Engineer: How does an antibody grip a site where exposed hydrocarbon side chains lie among charges and bare backbone groups? That is the problem posed by a short helix and the adjoining loop of our target, a bacterial Trm112 family protein.

The target sequence is: MPTVAPDLVEILICPETKQPVRLMNAAELSRLNERIRGGALRNRGGGEVKQELAEALVREDGRVAYPVDDGIPVMLVEESIELG

The starting antibody Fv is: VH: EVQLVQSGAEVKKPGASVKVSCKASGYTFTDYWTHWVRQAPGQGLEWIGGINPKFGLKKYRQKFQGRVTMTADTSTSTVYMELSSLRSEDTAVYYCAREYDDPGSVLFRSYLDVWGQGTLVTVSS VL: DVQVTQSPSSLSASVGDRVTITCRSSQSFSSDLASLLLSWYLHKPGKAPQLLIYEASNRASGVPDRFSGSGSGTDFTLTISSLQPEDFATYYCMQESRKLYTFGQGTKVEIK

Folding the sequences together gives this model.
Amino acid sequence: MPTVAPDLVEILICPETKQPVRLMNAAELSRLNERIRGGALRNRGGGEVKQELAEALVREDGRVAYPVDDGIPVMLVEESIELG
Amino acid sequence: EVQLVQSGAEVKKPGASVKVSCKASGYTFTDYWTHWVRQAPGQGLEWIGGINPKFGLKKYRQKFQGRVTMTADTSTSTVYMELSSLRSEDTAVYYCAREYDDPGSVLFRSYLDVWGQGTLVTVSS
Amino acid sequence: DVQVTQSPSSLSASVGDRVTITCRSSQSFSSDLASLLLSWYLHKPGKAPQLLIYEASNRASGVPDRFSGSGSGTDFTLTISSLQPEDFATYYCMQESRKLYTFGQGTKVEIK
């Protein structure tokens, strides 16, 4: 299964705030996937988040996550998920 | 024309605070990170920290954490750096500088493309 | 903590000389992407610093083509192909890592 390159994560930024991002750890990802399994999660663009994530990137302030799809970061504000 | 214009020179005693201003013109300053860099006599450039006014985000070098506060006034397009508990080694020229922004970019391309003229802060007993 | 070490700390040169300044980062990036995080600045007494090179090798607007940057990974070089009178200054590399900025110690280029 493809995973995001660590070197890429070191230079990725949130396109909104320009803050760095990092890979979610296992505990963070598990909690996010529990919300996804709960069935009513919408991304910031209003789209329903139906599939559990194998990887996600969390913004340095901890407030937003960006999904990683087959090792490819989806760095779009509208696809991002608020983490509360 | 894109410009950063800083407040004038300051003379302070040890233990005091100083607040230096940096007024932006020619661009929407709230969309950009603004950074502060100083140079003490006979020393190199030293990054202090930065602020993004749009989101109220701040980042400081650990050495300055607890002594530095950066703020912004959007109505005057001005950022401020306040340094407290001044010591003689804080004598320096303080510069503000704008971080380059490529709208919508997802890669770090950070460099300091526009600089203020500098503000001399002298700390003497 | 990222450390950035320049070499040499100072040099004396004549107009027309080729000058090479190196910058080494303690940051252990393993790829060419590290070059995106490195920039070079010129600083003269009494003036603001001036951006010369961004993303390791791109000249900033208005910078003469005698200035060039190269390198990747942890090792970067600024070259001045034919030193001019206005090039006597202190040169700094700067590396950014996760919104933390670190300048090298500087390289003072003096007239001999």

Analyst: It must cover the nonpolar surface while finding partners for the polar groups it takes out of water. With each chain numbered sequentially, the target's helix presents D7, E10 and I11, and its loop runs from L12 to P20, passing T17 and K18. Every structure and outcome here is computed, with nothing measured.

Engineer: Would swapping the starting design for the heavy-chain W33Y variant improve our binder?

Analyst: Yes, a predicted improvement, and it becomes the incumbent, the design we build on. In CDR-H1, tyrosine keeps tryptophan's hydrogen bond to the backbone of target T17 and adds packing against target K18. The slimmer ring may fit this loop better, although light-chain K99 loses its bond to the target's K18 backbone.

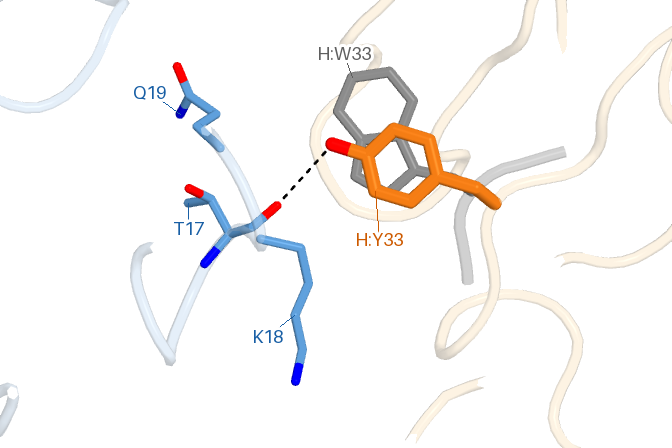
Heavy-chain W33Y is shown with the old side chain in gray, the new one in orange, and target T17, K18 and Q19 in blue. Here and below, any dashes link polar atoms that lie close in one sampled model; the text goes by what most predictions agree on, which may be fewer bonds.

Engineer: How does heavy-chain F29I fare against the incumbent?

Analyst: About equally in the predictions, so phenylalanine stays. Neither residue at this CDR-H1 position keeps a lasting contact with the target. Some light-chain packing on target D7 and E10 disappears without evident cost.

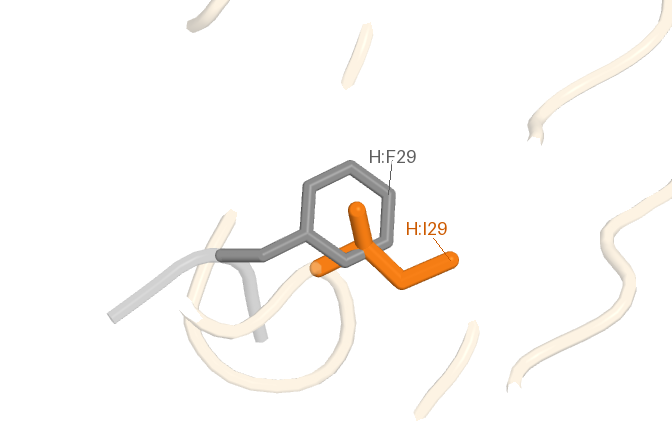
Heavy-chain F29I is shown, with no target residue near enough to draw.

Engineer: With light-chain K99D, does the binder hold on any differently?

Analyst: Yes, it is predicted to lose hold, so we keep lysine. This CDR-L3 lysine only grazes target K18 and P20. Aspartate rests against that proline but brings a negative charge near target E60, and repulsion probably outweighs the added packing.

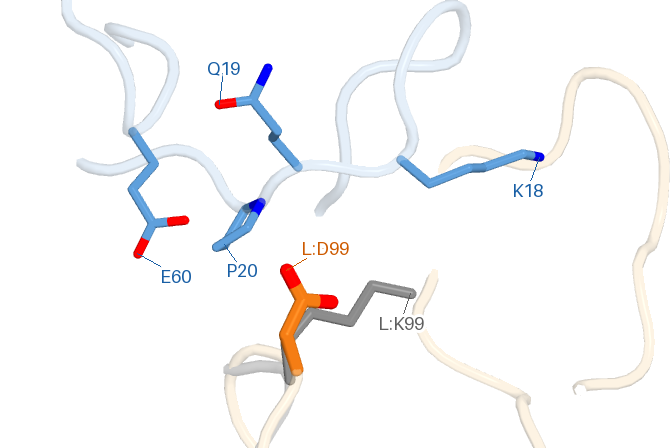
Light-chain K99D appears with target K18, Q19, P20 and E60.

Engineer: Is complex formation favoured or disfavoured by heavy-chain F55T?

Analyst: Disfavoured, as modelled, and the mutation is dropped. The CDR-H2 phenylalanine lies across target E16 and T17, whereas threonine reaches only the latter. Heavy-chain N52 also replaces heavy-chain Y33 in bonding to the target's T17 backbone. A broad ring seems to cover this stretch better.

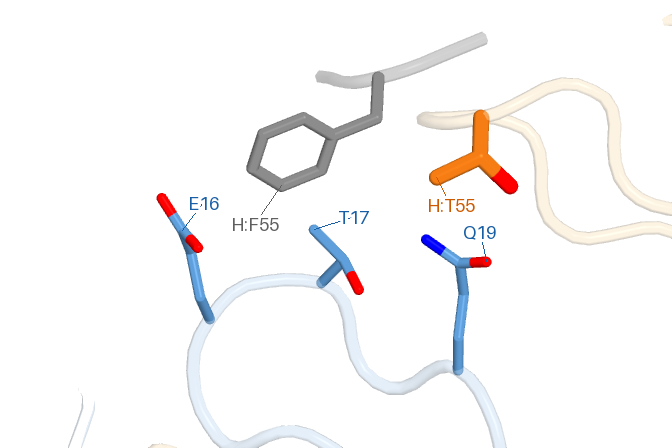
Heavy-chain F55T appears with target E16, T17 and Q19.

Engineer: Would heavy-chain L57S improve on the incumbent?

Analyst: No, a predicted setback, so leucine remains. From CDR-H2 it leans on target T17 and Q19, while serine merely brushes the glutamine, and heavy-chain Y33 loses its hydrogen bond. Even polar residues offer carbon surface, and serine is probably too short to cover it.

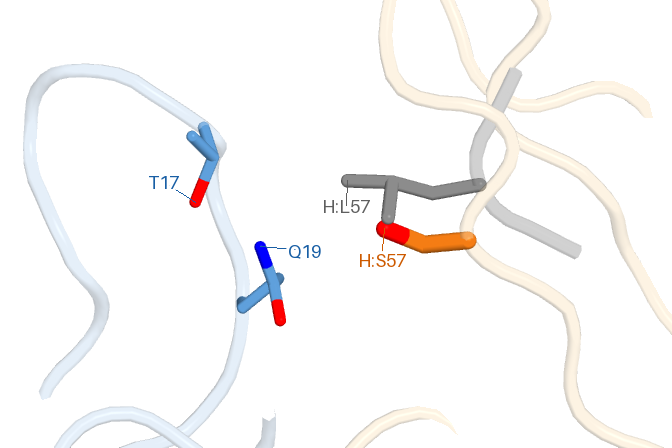
Heavy-chain L57S is drawn beside target T17 and Q19.

Engineer: How does light-chain K99Y compare?

Analyst: It is computed to fare about equally and is not kept. Tyrosine replaces lysine's glancing contacts with packing on target P20 and a hydrogen bond to the target's L12 backbone. However, heavy-chain Y33 loses its contacts and heavy-chain F55 leaves target E16, so gains and losses may cancel.

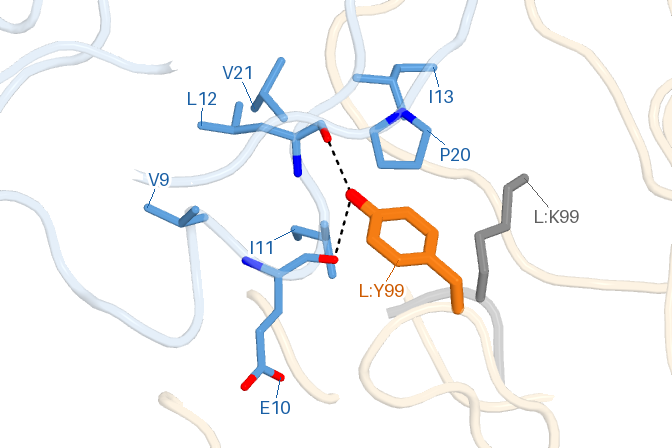
Light-chain K99Y is shown with the old binder laid onto the new pose, alongside target residues including L12 and P20.

Engineer: Does the hold change if we combine heavy-chain G104Y and L107F?

Analyst: Not really; the predicted hold is as before, and neither CDR-H3 mutation is adopted. Glycine skims target P15 and K18, while tyrosine finds no stable partner. Phenylalanine extends leucine's contact with target I11 to target L8 and L12, but heavy-chain V106 loses target P15. The effects of the two mutations cannot be separated.

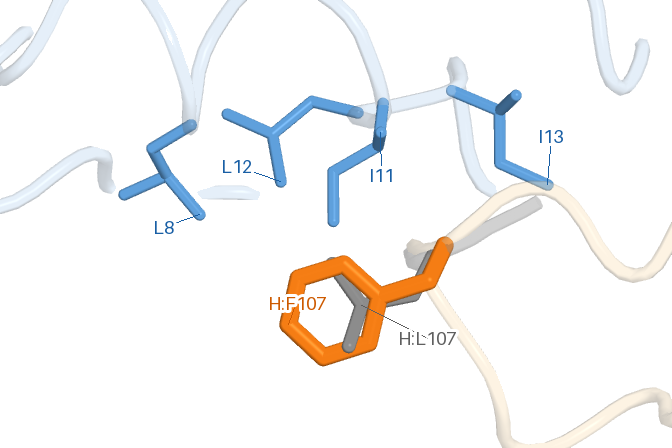
Heavy-chain L107F appears with target L8, I11, L12 and I13.

Engineer: Does heavy-chain D101R favour or disfavour the complex?

Analyst: It strongly disfavours it in the predictions, so aspartate stays. This CDR-H3 residue forms a salt bridge with target K18, and arginine would plausibly turn attraction into repulsion. That remains an inference, because the variant cannot be placed reliably on the target.

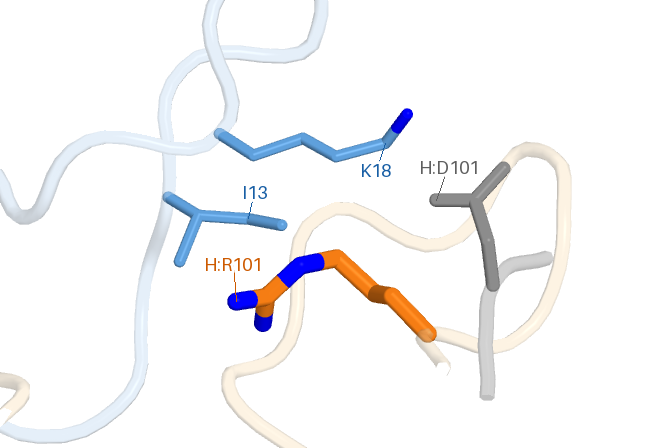
Heavy-chain D101R is drawn with target I13 and K18.

Engineer: Would moving to heavy-chain Y33P be an improvement?

Analyst: No, it is a computed setback, and we retain tyrosine. Proline gives up both the bond to the target's T17 backbone and the packing on target K18. Its small ring probably cannot reach them and may also constrain CDR-H1.

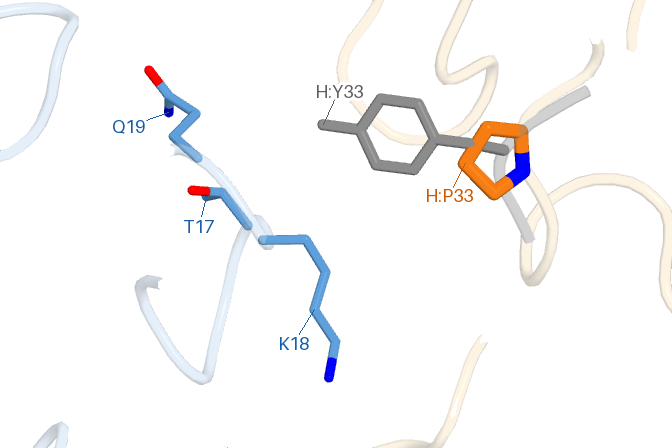
Heavy-chain Y33P appears with target T17, K18 and Q19.

Engineer: How does heavy-chain Y33I fare?

Analyst: About equally, by prediction, so the incumbent stands. Isoleucine hardly reaches target K18 and lacks the bond to the target's T17 backbone, which heavy-chain N52 now supplies. That may compensate, even though heavy-chain D102 loses its backbone hydrogen bond to target K18.

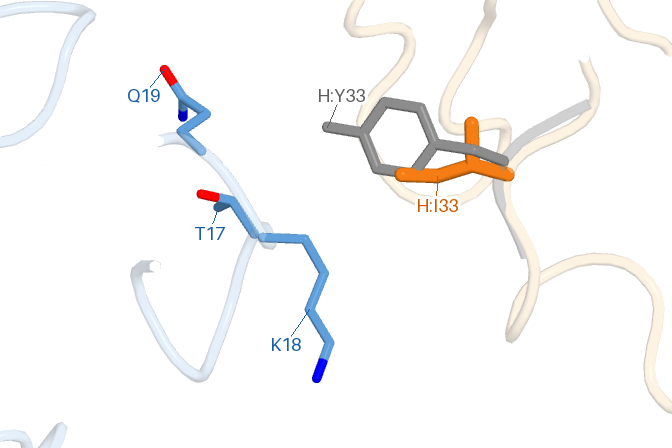
Heavy-chain Y33I is drawn beside target T17, K18 and Q19.

Engineer: And with heavy-chain Y33N, is the grip any different?

Analyst: Yes, the modelled grip weakens, so tyrosine carries on. Asparagine retains none of its target contacts, and the bond from heavy-chain D102 goes too, with no help from heavy-chain N52. The position seems to prefer a substantial, largely nonpolar side chain smaller than tryptophan.

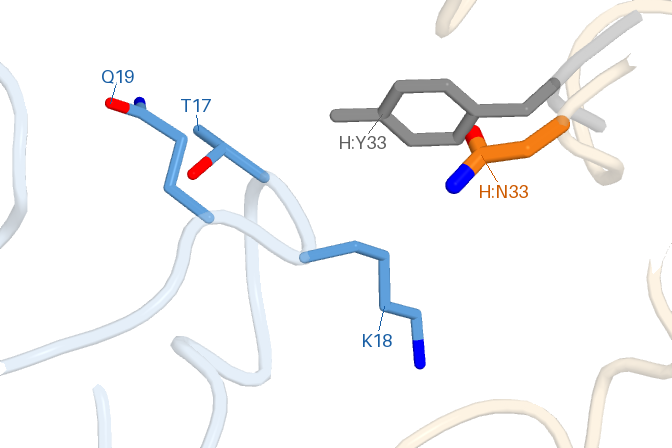
Heavy-chain Y33N is shown with target T17, K18 and Q19.

Engineer: Is binding favoured or disfavoured by heavy-chain F108L?

Analyst: Favoured, in the predictions, making this the new incumbent. Both residues join the CDR-H3 backbone to that of target I11 by a hydrogen bond. Phenylalanine in the preceding incumbent rests on target I13, while leucine nestles against target I11 as well. A smaller, flexible side chain may fit these branched neighbours better.

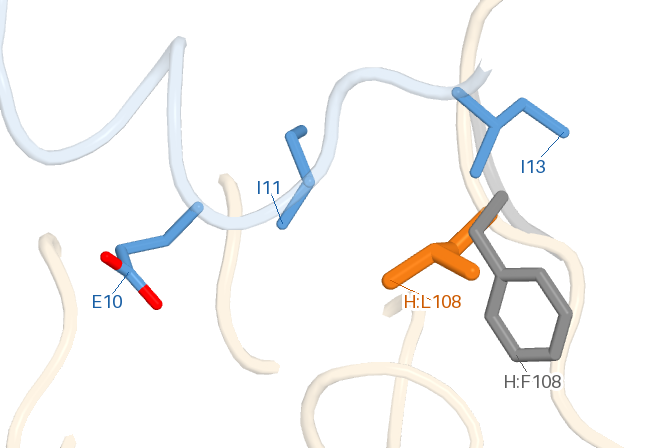
Heavy-chain F108L appears with target E10, I11 and I13.

Engineer: Would heavy-chain F29I improve this new incumbent?

Analyst: No, it is predicted to be a lateral change and is left out. Again, neither side chain engages the target steadily, and this time the other contacts are unchanged.

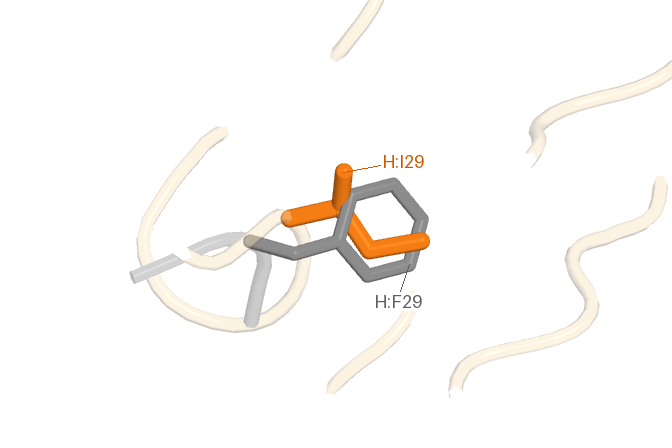
Heavy-chain F29I appears without target residues, as none is close enough.

Engineer: Briefly, how does heavy-chain L107P fare?

Analyst: Far worse, as computed, so leucine is retained. Proline trades contact with target I11 for target I13. Next door, heavy-chain V106 loses its packing on target L12 and its backbone pairing with target I13, while heavy-chain D102 loses its bond to target K18. Proline restricts backbone angles and has no amide hydrogen, so it probably distorts CDR-H3.

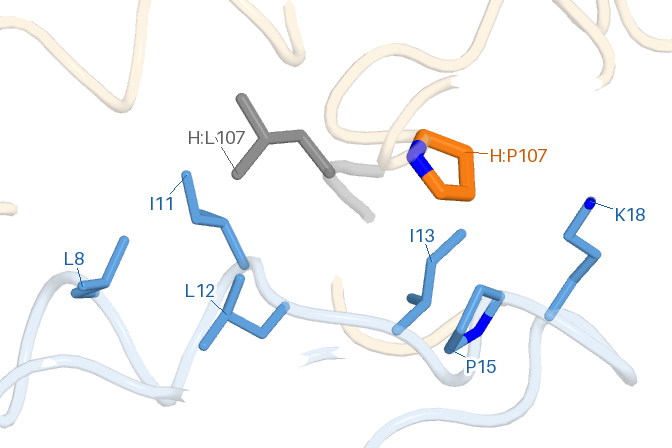
Heavy-chain L107P is drawn with target L8, I11, L12, I13, P15 and K18.

Engineer: If we swap in light-chain L33H, does the hold differ?

Analyst: Not really; the expected hold is the same, and the incumbent stays. In CDR-L1, histidine preserves leucine's contacts with target D7 and I11 and also reaches target L8. Touching more of the helix brings no evident benefit here.

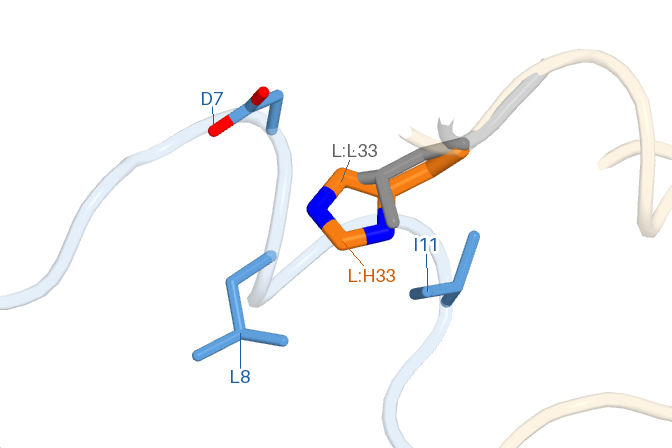
Light-chain L33H appears with target D7, L8 and I11.

Engineer: Is complex formation favoured or disfavoured by heavy-chain L108V together with light-chain L37A?

Analyst: Favoured, by prediction, and both are carried forward. Valine keeps the backbone bond and packing with target I11 but lets go of target I13. Alanine in CDR-L1 gives up leucine's contact with target I11, and light-chain K99 stops packing against target K18. These losses do not explain the gain, and neither mutation can be credited alone.

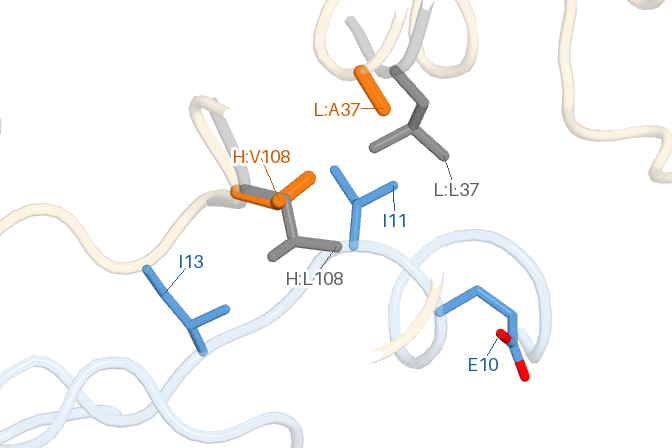
Heavy-chain L108V and light-chain L37A are shown with target E10, I11 and I13.

Engineer: Would replacing the incumbent with the light-chain R98Q variant be an improvement?

Analyst: No, a predicted setback, so arginine stays. From CDR-L3 it forms a salt bridge with target E10, lies against target P20 and bonds to the target's V21 backbone. Glutamine manages only a hydrogen bond to the target's E10 backbone, suggesting that charge and reach both matter.

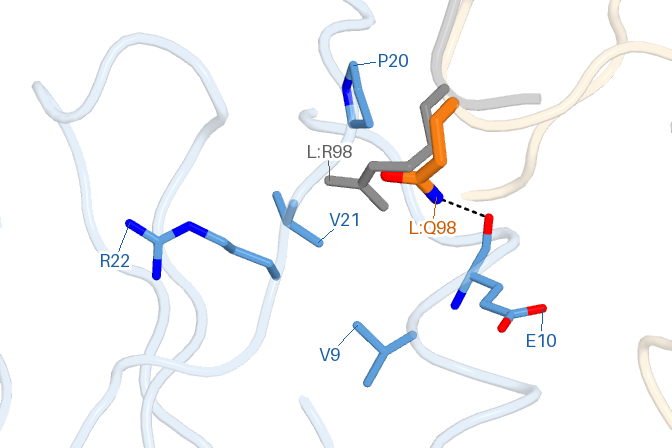
Light-chain R98Q appears with target V9, E10, P20, V21 and R22.

Engineer: Which design comes out best overall?

Analyst: The one carrying heavy-chain W33Y and F108V with light-chain L37A. It is predicted to bind far better than the start, with moderate confidence in the modelled interface.

Its sequence is: VH: EVQLVQSGAEVKKPGASVKVSCKASGYTFTDYYTHWVRQAPGQGLEWIGGINPKFGLKKYRQKFQGRVTMTADTSTSTVYMELSSLRSEDTAVYYCAREYDDPGSVLVRSYLDVWGQGTLVTVSS VL: DVQVTQSPSSLSASVGDRVTITCRSSQSFSSDLASLALSWYLHKPGKAPQLLIYEASNRASGVPDRFSGSGSGTDFTLTISSLQPEDFATYYCMQESRKLYTFGQGTKVEIK

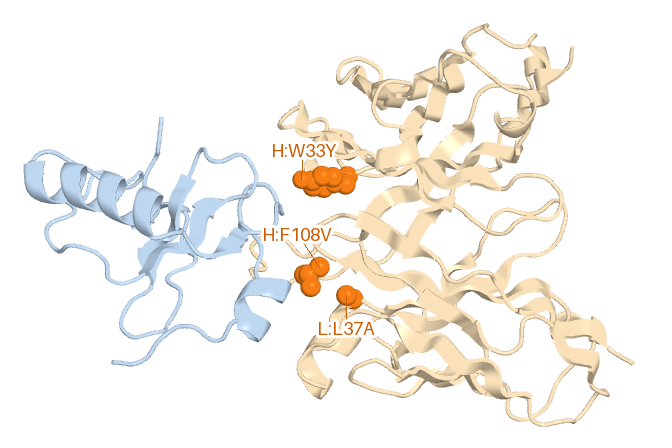
The whole final complex shows the target in pale blue, the binder in pale orange and the side chains that differ from the start as orange spheres.

Engineer: What does this target want from a binder?

Analyst: The predictions favour complementary charges: an acid at heavy-chain 101 for target K18 and a long, positive side chain at light-chain 98 for target E10. Heavy-chain K59 also pairs with target E60, though no variant tests it.

Along target E16 to Q19, they favour nonpolar cover, with a ring at heavy-chain 55, leucine at heavy-chain 57, and tyrosine or isoleucine at heavy-chain 33. Around target I11 and I13, they favour backbone pairing through heavy-chain 106 and 108, with an aliphatic side chain at the latter: leucine, or valine when accompanied by light-chain A37.

They argue against proline at heavy-chain 107, reversing the charge facing target K18, removing the charge facing target E10, placing an acid near target E60, and putting small polar residues over the target's loop. Extra contacts alone do not ensure better predicted binding, so each mutation is best judged along with what it does to its neighbours.